# Nanobody mutations at a site on late endosomal/lysosomal adaptor and MAPK and MTOR activator 5

A surface that mixes leucines and aromatic rings with charged loops poses a chemical problem: a binder must cover nonpolar atoms without leaving polar ones buried and unpaired. This was the setting for a 118-residue nanobody directed at late endosomal/lysosomal adaptor and MAPK and MTOR activator 5 from Hanseniaspora, possibly represented here by a single domain. All structures and binding effects were computed, and none was tested experimentally.

Target sequence: MSVDLQQIDLTKLIPHAIGHIAFDENKKIVNCSGIGIERSKNLEEIDQLNDIEVEDNFALIEQGPVKIYIYRNEGQTVAVYSYTGN

Starting nanobody: QVQLQESGGGLVQAGGSLRLSCAASGTSSRIFIMGWYRQAPGKEREFVATIFSPSEPQYADSVKGRFTISRDNAKNTVYLQMNSLKPEDTAVYYCAVIIDPLTSSAYWGQGTQVTVSS

The two are predicted to dock like this:
């Protein structure tokens, strides 16, 4: 089953979103946008995202001025990068 | 199937307060994002506040410090407490949600009017 890169309506609902990466249980990229395009090429970044434990399907991590909102369900992960500006 | 029910709008004098509510029904899934957006006449719809599951809020600069978003995950309900209201806050306020960012688009409410008189 192929997965098209489909633009989710992120910029209208997630303020300051600067990119995302979605990947499956085998760490294969499903789609990506913004800074996620370059970051998805870094296998260590994908491994680190996959290793984050979620509670009730969600986690938040911070990397300096960037917050990463993680959703995981049925083996698939979405990481949304949001710039806080501070 | 997924339905959003908004309430709490109305007419208020500048400096006053209102609390908006929006209940999402038709899903047993936890909702990834819930938020509020507004549209004044002749302007584009703009972001007001969003809150990620379980409780991580974000605000537009124009409302930061005056508005507070919160959510009740057991009821799939999002709230917007609006304090220190100004005439420029006058708009139709829309509730929006994303349930599952992998498979769903945004669901939008029909809007509730907030009017702030001077």

Residues are numbered sequentially along each chain, without an antibody numbering scheme. In the starting model, the nanobody's framework and CDR3 enclosed the target's helical L13, while the CDR loops reached target strand residues including F58, Y69 and Y71. Every mutation was made in the nanobody, and each design was compared with the parent sequence, meaning the best obtained up to that point.

1. F32Q replaced a CDR1 phenylalanine that lay against target Y71. The mutation was predicted to weaken binding and was not kept. No reliable arrangement of the complex emerged, so the new contacts were unknown. A flexible amide may have been a poor substitute for a ring beside the tyrosine.

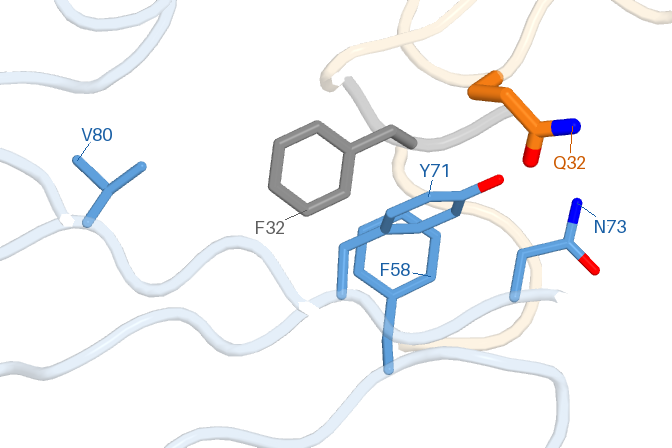
F32Q near target F58, Y71 and N73, with the old side chain in gray, the new one in orange and target residues in blue. Throughout, dashed lines are the polar contacts of just the one model drawn; only those that persist from model to model count as bonds in the text.

2. I98N, L102R and A106T were introduced together in CDR3. I98 and A106 had touched target L13, and L102 had rested on target Y71, Q76 and V78. This design came out far ahead in the prediction and became the parent sequence. R102 stayed against target Y71, formed a salt bridge with E74, and hydrogen-bonded to Q76 and the N73 backbone. N98 met target L10, and T106 reached target D9 as well as L13. Elsewhere, nanobody E56 lost its salt bridge to target K67, which gained a hydrogen bond from nanobody Q58. Polar side chains probably suited the acidic edges of the site, although this design could not separate their contributions.

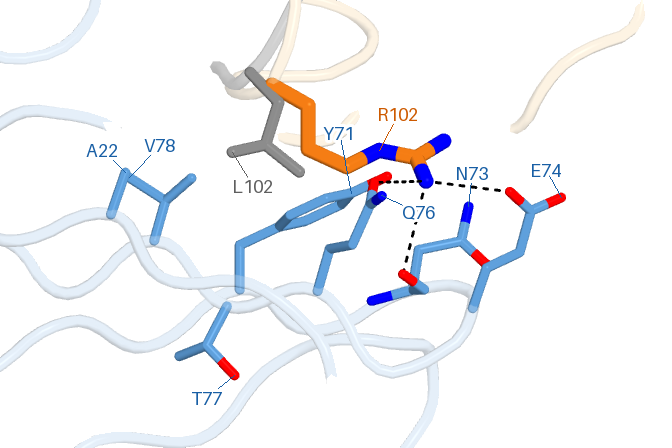
L102R with target Y71, N73, E74, Q76 and V78.

3. P54N changed a CDR2 proline that contacted target F58. It was computed to be favorable and was carried forward. N54 kept that contact, while neighboring S53 gained a hydrogen bond to the backbone of target D56 and nanobody R30 settled against the same aspartate. The nanobody's F52 and D100 lost packing with target I14 and Y71, respectively. Removing the proline ring may have freed CDR2 to fit the target loop.

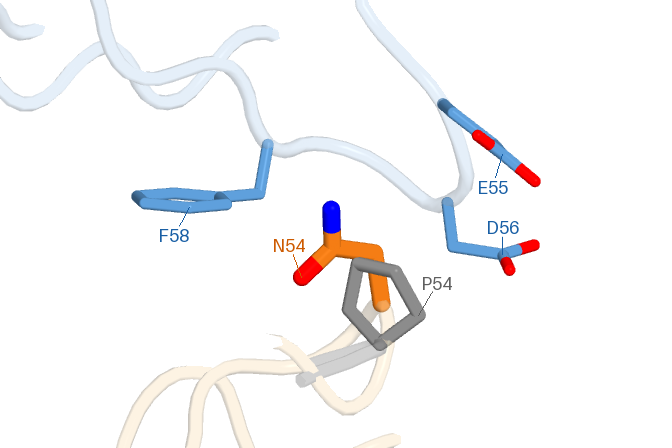
P54N beside target E55, D56 and F58.

4. S53L replaced the CDR2 serine that hydrogen-bonded to the target D56 backbone. The prediction put this design far behind, and serine was retained. The leucine only grazed target D56 and N57, and nanobody R102 lost its hydrogen bond to target Q76. Leucine has no hydroxyl, and this polar loop apparently offered it little nonpolar surface in compensation.

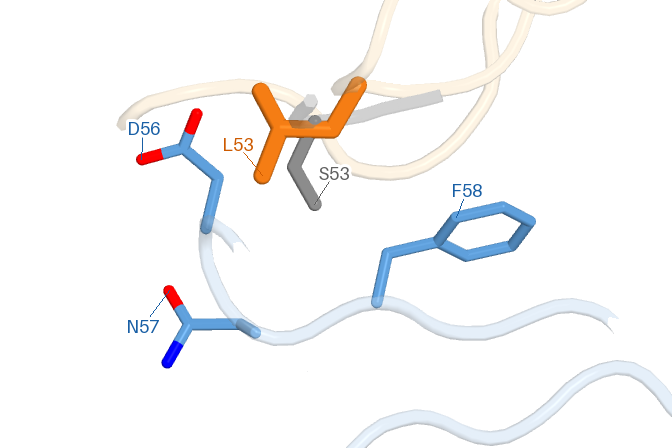
S53L next to target D56, N57 and F58.

5. N98F placed an aromatic ring at the CDR3 position where asparagine touched target L10. It was predicted to be very harmful and was discarded. F98 contacted both L10 and L13 of the target, and nanobody D100 packed against target Y71. These added contacts did not explain the loss, although the position may have favored a smaller, polar group so close to target D9.

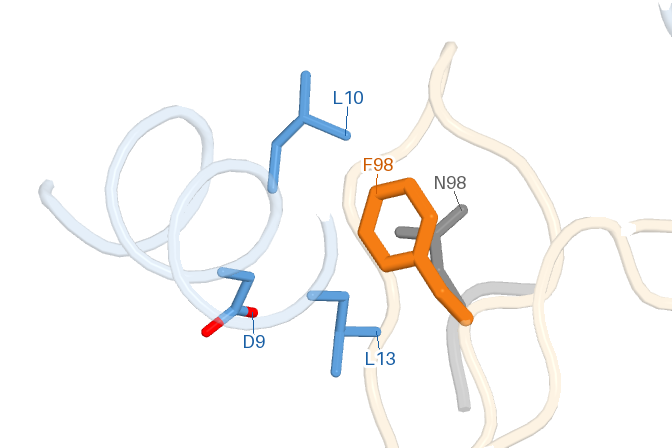
N98F with target D9, L10 and L13.

6. I33L exchanged isomers at a CDR1 position that touched target L10, L13 and I14. The mutation was predicted to strengthen binding, and this design became the parent sequence. L33 contacted only target L13. Nanobody E56 also withdrew from target L60, and nanobody R102 from target N73. The contacts offered no clear explanation, though moving the branch away from the backbone may have eased the local fit.

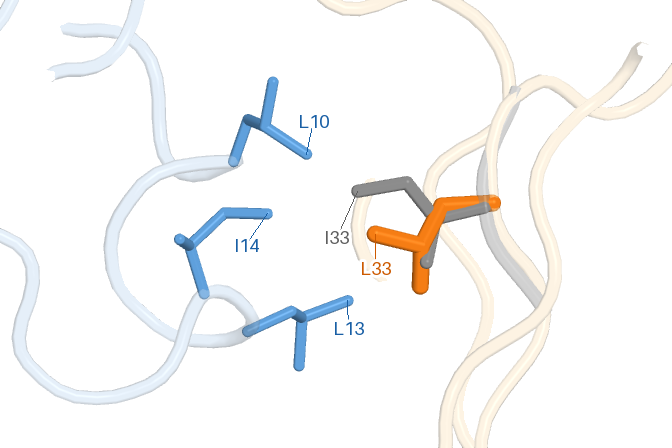
I33L facing target L10, L13 and I14.

7. T106R altered a CDR3 threonine that, in the new parent, lay against target D9 and L13 and hydrogen-bonded to both the side chain and backbone of D9. The change was computed to be strongly unfavorable and was dropped. The complex could not be modeled with confidence. Despite a charge complementary to the aspartate, arginine was probably too long to reproduce threonine's close fit.

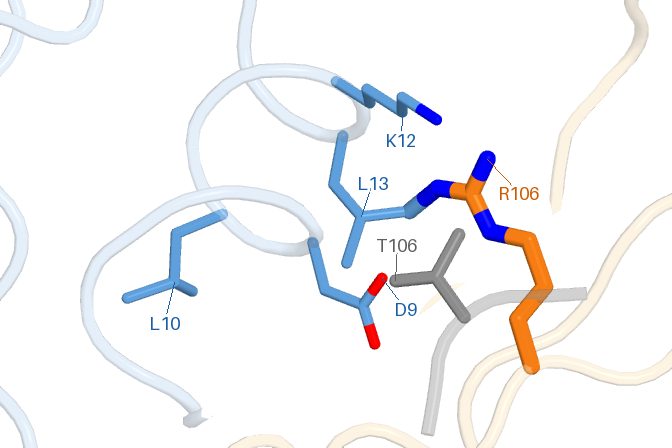
T106R near target D9, L10, K12 and L13.

8. R102L restored the original CDR3 leucine in place of an arginine that packed on target Y71, hydrogen-bonded to Q76 and paired with E74. The design came out behind in the prediction, so arginine stayed. Leucine touched target Y71, Q76 and V78 but could form neither polar interaction, and nanobody N98 lost contact with target L10. This reversal suggested that arginine had contributed to the gain in design 2 by combining packing with a complementary charged tip.

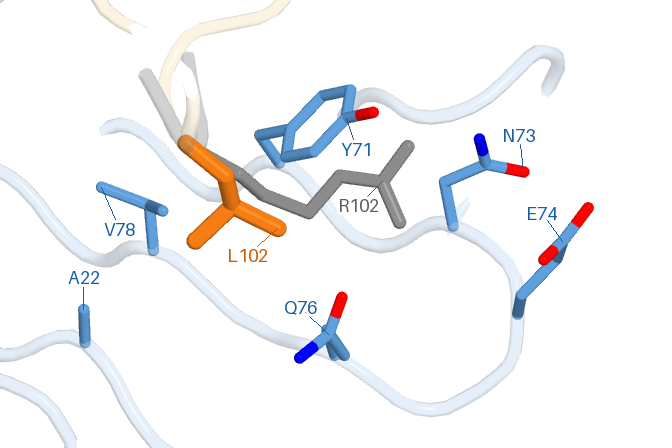
R102L with target Y71, E74, Q76 and V78.

9. R30T in CDR1 was combined with S104A and T106A in CDR3. R30 had formed a salt bridge with target D56, S104 had brushed target Q7, I8 and D9, and T106 had hydrogen-bonded to D9. Together they were predicted to weaken binding greatly, and none was kept. T30 made no consistent contact, A104 scarcely reached target D9, and A106 lay against target D9 and L13 without hydrogen bonding. Losing polar interactions at both aspartates was a plausible cause, but no single mutation could be blamed.

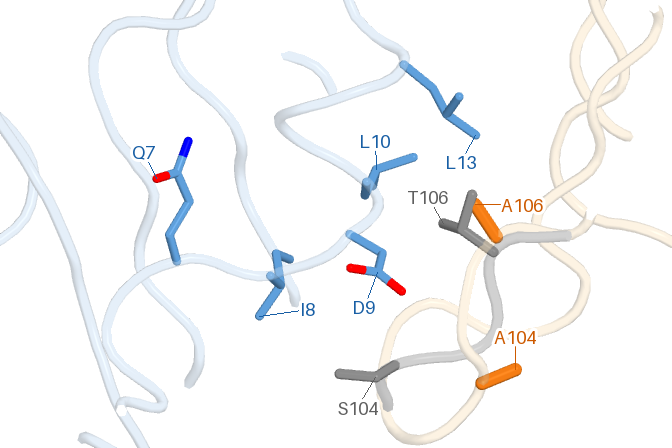
T106A and S104A beside target Q7, I8, D9 and L13.

10. N98G, P101K and R102E were made together in CDR3. In the parent, N98 hydrogen-bonded to target D9 and touched L10, P101 lay against target L10, Y71 and V78, and R102 paired with target E74. The combination was predicted to be severely harmful and was rejected. It yielded no dependable binding geometry. A glutamate near target E74, a lysine on a nonpolar patch and a more flexible loop could each have contributed.

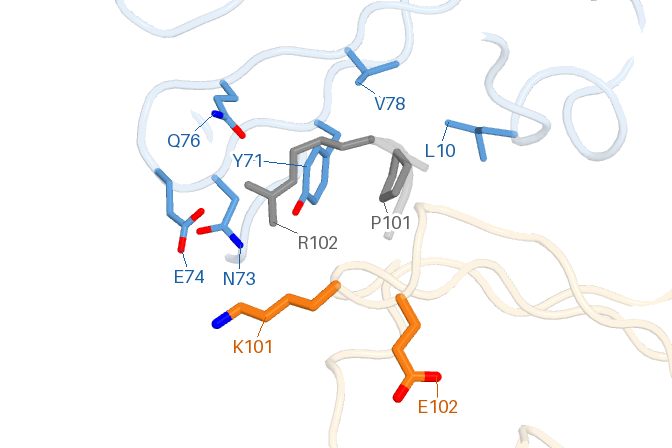
R102E and P101K, superimposed on the parent's pose, with target L10, Y71, E74, Q76 and V78.

11. T106A was made alone, removing the CDR3 hydroxyl that faced target D9. It was computed to be unfavorable, and threonine was retained. Alanine still touched target D9 and L13 and kept a hydrogen bond to D9 through its own backbone, but the remaining hydrogen bonding at this position disappeared. The hydroxyl therefore appeared useful. The loss was smaller than in design 9, suggesting that R30T, S104A or both had added to the penalty there.

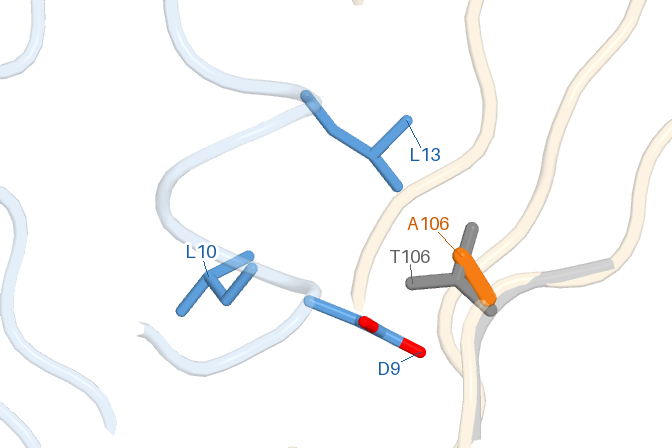
T106A with target D9, L10 and L13.

12. N98I returned the starting isoleucine to the CDR3 position where asparagine hydrogen-bonded to target D9 and touched L10. This was predicted to weaken binding and was not adopted. I98 contacted target D9, L10 and L13 without the hydrogen bond, while nanobody L33 and P101 lost contact with target L13 and V78, respectively. As with phenylalanine in design 5, a larger nonpolar group seemed to serve less well than the amide, perhaps partly by displacing its neighbors.

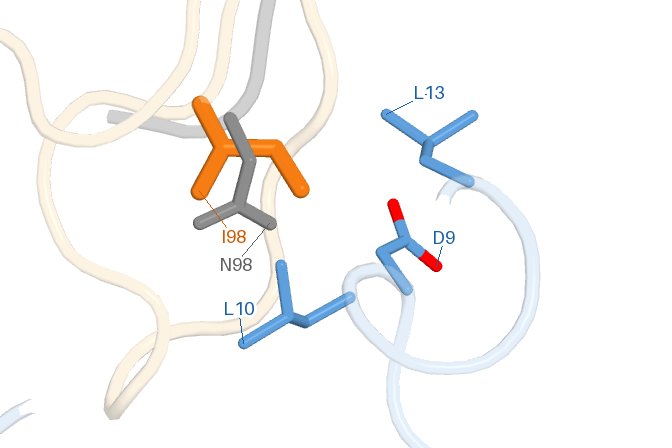
N98I against target D9, L10 and L13.

13. D100Y replaced a CDR3 aspartate that hydrogen-bonded to target Y71. The design fell far behind in the prediction and was set aside. Its placement on the target was too uncertain to assign contacts. The short carboxylate probably accepted a hydrogen bond from the target's tyrosine hydroxyl in a geometry that a bulky ring could not match.

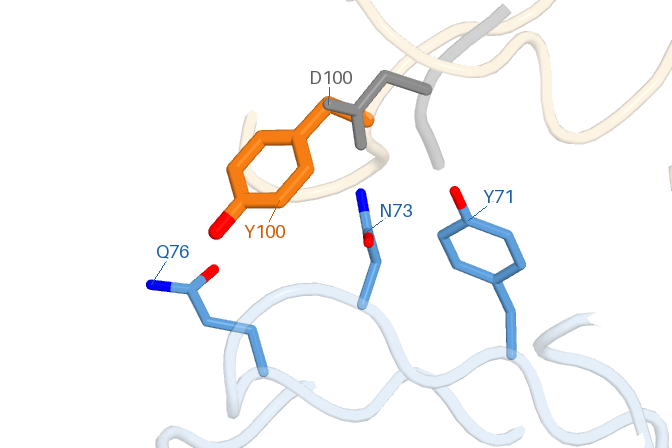
D100Y near target Y71, N73 and Q76.

14. F32S, F52M and P101Y changed one residue in each CDR. F32 had contacted target L10, F58 and Y71; F52 had contacted target I14, F58 and Y69; and P101 had contacted target L10, Y71 and V78. The set was computed to be highly unfavorable, and the parent sequence stood. No credible complex was obtained. Removing both phenylalanine rings while enlarging the proline may have disrupted the nonpolar center of the interface.

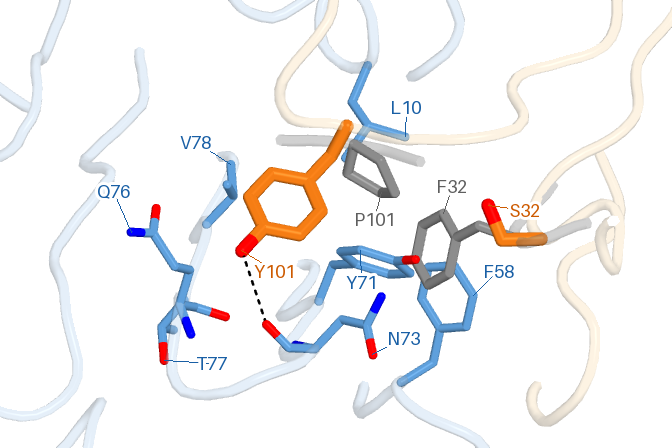
P101Y and F32S with target L10, F58, Y71 and V78.

15. F32W, F52L and P101Y altered the same residues, which together covered target L10, I14, V78 and the aromatic side chains of the strands. This design was also predicted to be very harmful and was discarded. Again the binding geometry was unresolved. Hydrophobic character alone was evidently insufficient, which suggested that shape mattered. Because both combinations contained P101Y, that mutation alone might have accounted for both results.

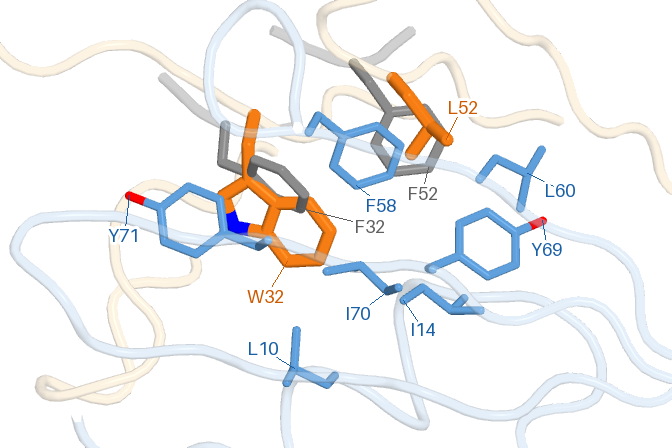
F32W and F52L among target L10, I14, F58, Y69 and Y71.

16. R30S in CDR1 was combined with R102L and T106A in CDR3, replacing side chains that engaged target D56, E74 and D9, respectively. Binding was predicted to weaken sharply, and the mutations were not kept. S30 had no stable partner, L102 made only packing contacts with target Y71, Q76 and V78, and A106 kept its packing and its backbone hydrogen bond. The latter two mutations had each been unfavorable alone, so the larger loss could have been cumulative and did not establish a separate role for R30.

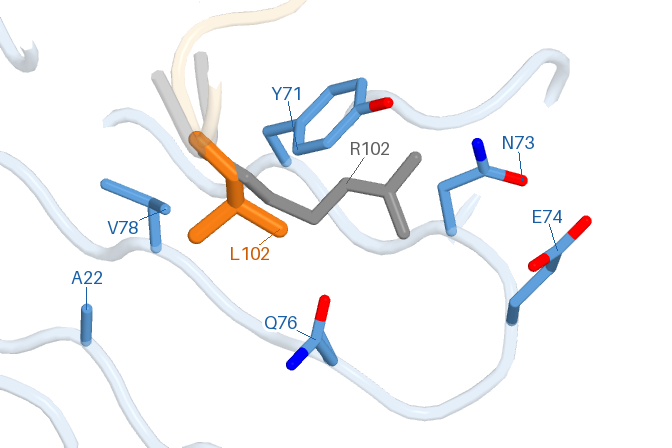
R102L beside target Y71, E74, Q76 and V78.

17. S104T added a methyl group to a CDR3 serine that only skimmed target Q7, I8 and D9. The mutation was predicted to be harmless but gave no clear advantage, so the parent sequence was unchanged. Threonine rested more fully against target I8 and D9. This peripheral contact apparently contributed little.

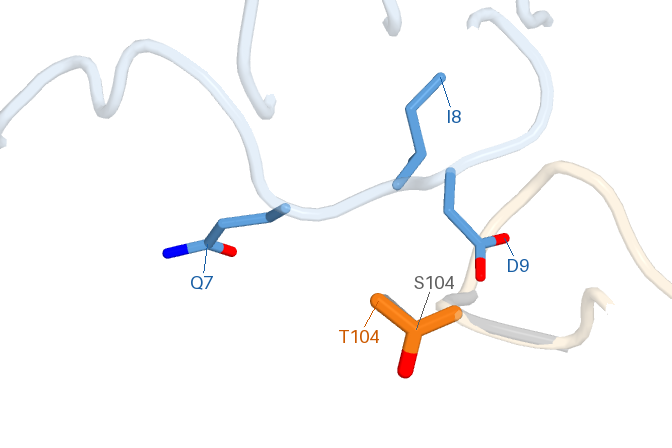
S104T next to target Q7, I8 and D9.

18. F52L and E56L in CDR2 were combined with S104M in CDR3. F52 had contacted target I14, F58 and Y69, E56 had touched target F58, and S104 had lightly met the target loop from Q7 to D9. The design came out far behind in the prediction and was not retained. L52 lost target I14, L56 shifted to target A59 and L60, and M104 touched target D9. The hydrogen bonds from nanobody S53 to target D56 and from nanobody R102 to target Q76 also disappeared. The new nonpolar contacts may have come at the expense of the overall fit, but the individual effects were not separable.

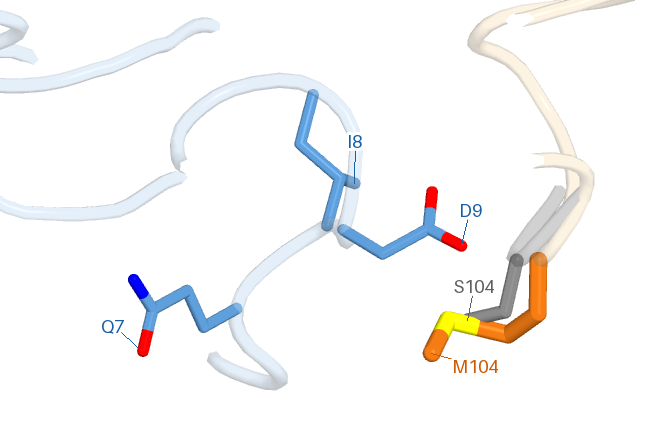
S104M near target Q7, I8 and D9.

The best sequence overall was that of design 6, carrying I33L, P54N, I98N, L102R and A106T. It came out far ahead of the starting nanobody in the prediction, and its interface was modeled with confidence.

Final nanobody: QVQLQESGGGLVQAGGSLRLSCAASGTSSRIFLMGWYRQAPGKEREFVATIFSNSEPQYADSVKGRFTISRDNAKNTVYLQMNSLKPEDTAVYYCAVNIDPRTSSTYWGQGTQVTVSS

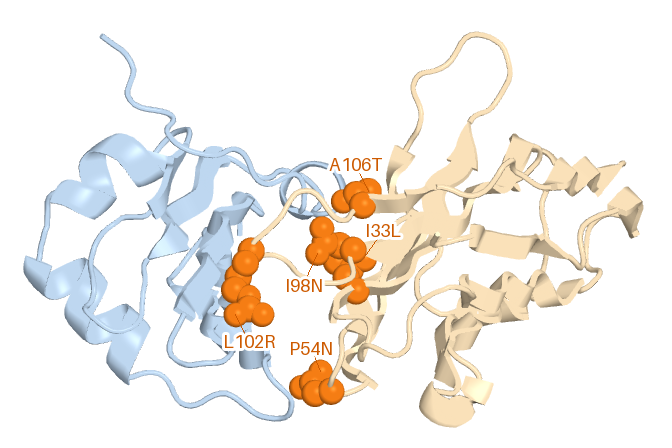
The final complex, with the target in pale blue, the nanobody in pale orange and side chains that differ from the start as orange spheres.

Taken together, the predictions favored a closely fitted nonpolar center bordered by specific polar partners. Nanobody F32, F52 and P101 covered the target's strand aromatics and nearby aliphatic residues, although the latter two were changed only in combinations. Leucine was preferred to isoleucine at nanobody position 33, facing target L13. The framework contacts of Y37 and W108 with target L13, and of F47 with target P15, were present in both the starting and final models but were never varied.

At the border, the predictions favored compact hydrogen-bonding side chains on the nanobody: N98 and T106 for target D9, S53 for the target D56 backbone, and D100 for target Y71. Arginine suited nanobody position 102, where it reached target E74 and Q76, and asparagine was preferred to proline at position 54. The salt bridge from nanobody R30 to target D56 appeared useful but was not tested alone, while position 104 tolerated serine or threonine. The changes to avoid, according to the models, were replacing these polar partners with nonpolar groups, putting bulky residues at positions 53, 98, 100 or 106, and exchanging the ring at position 32 for a polar side chain.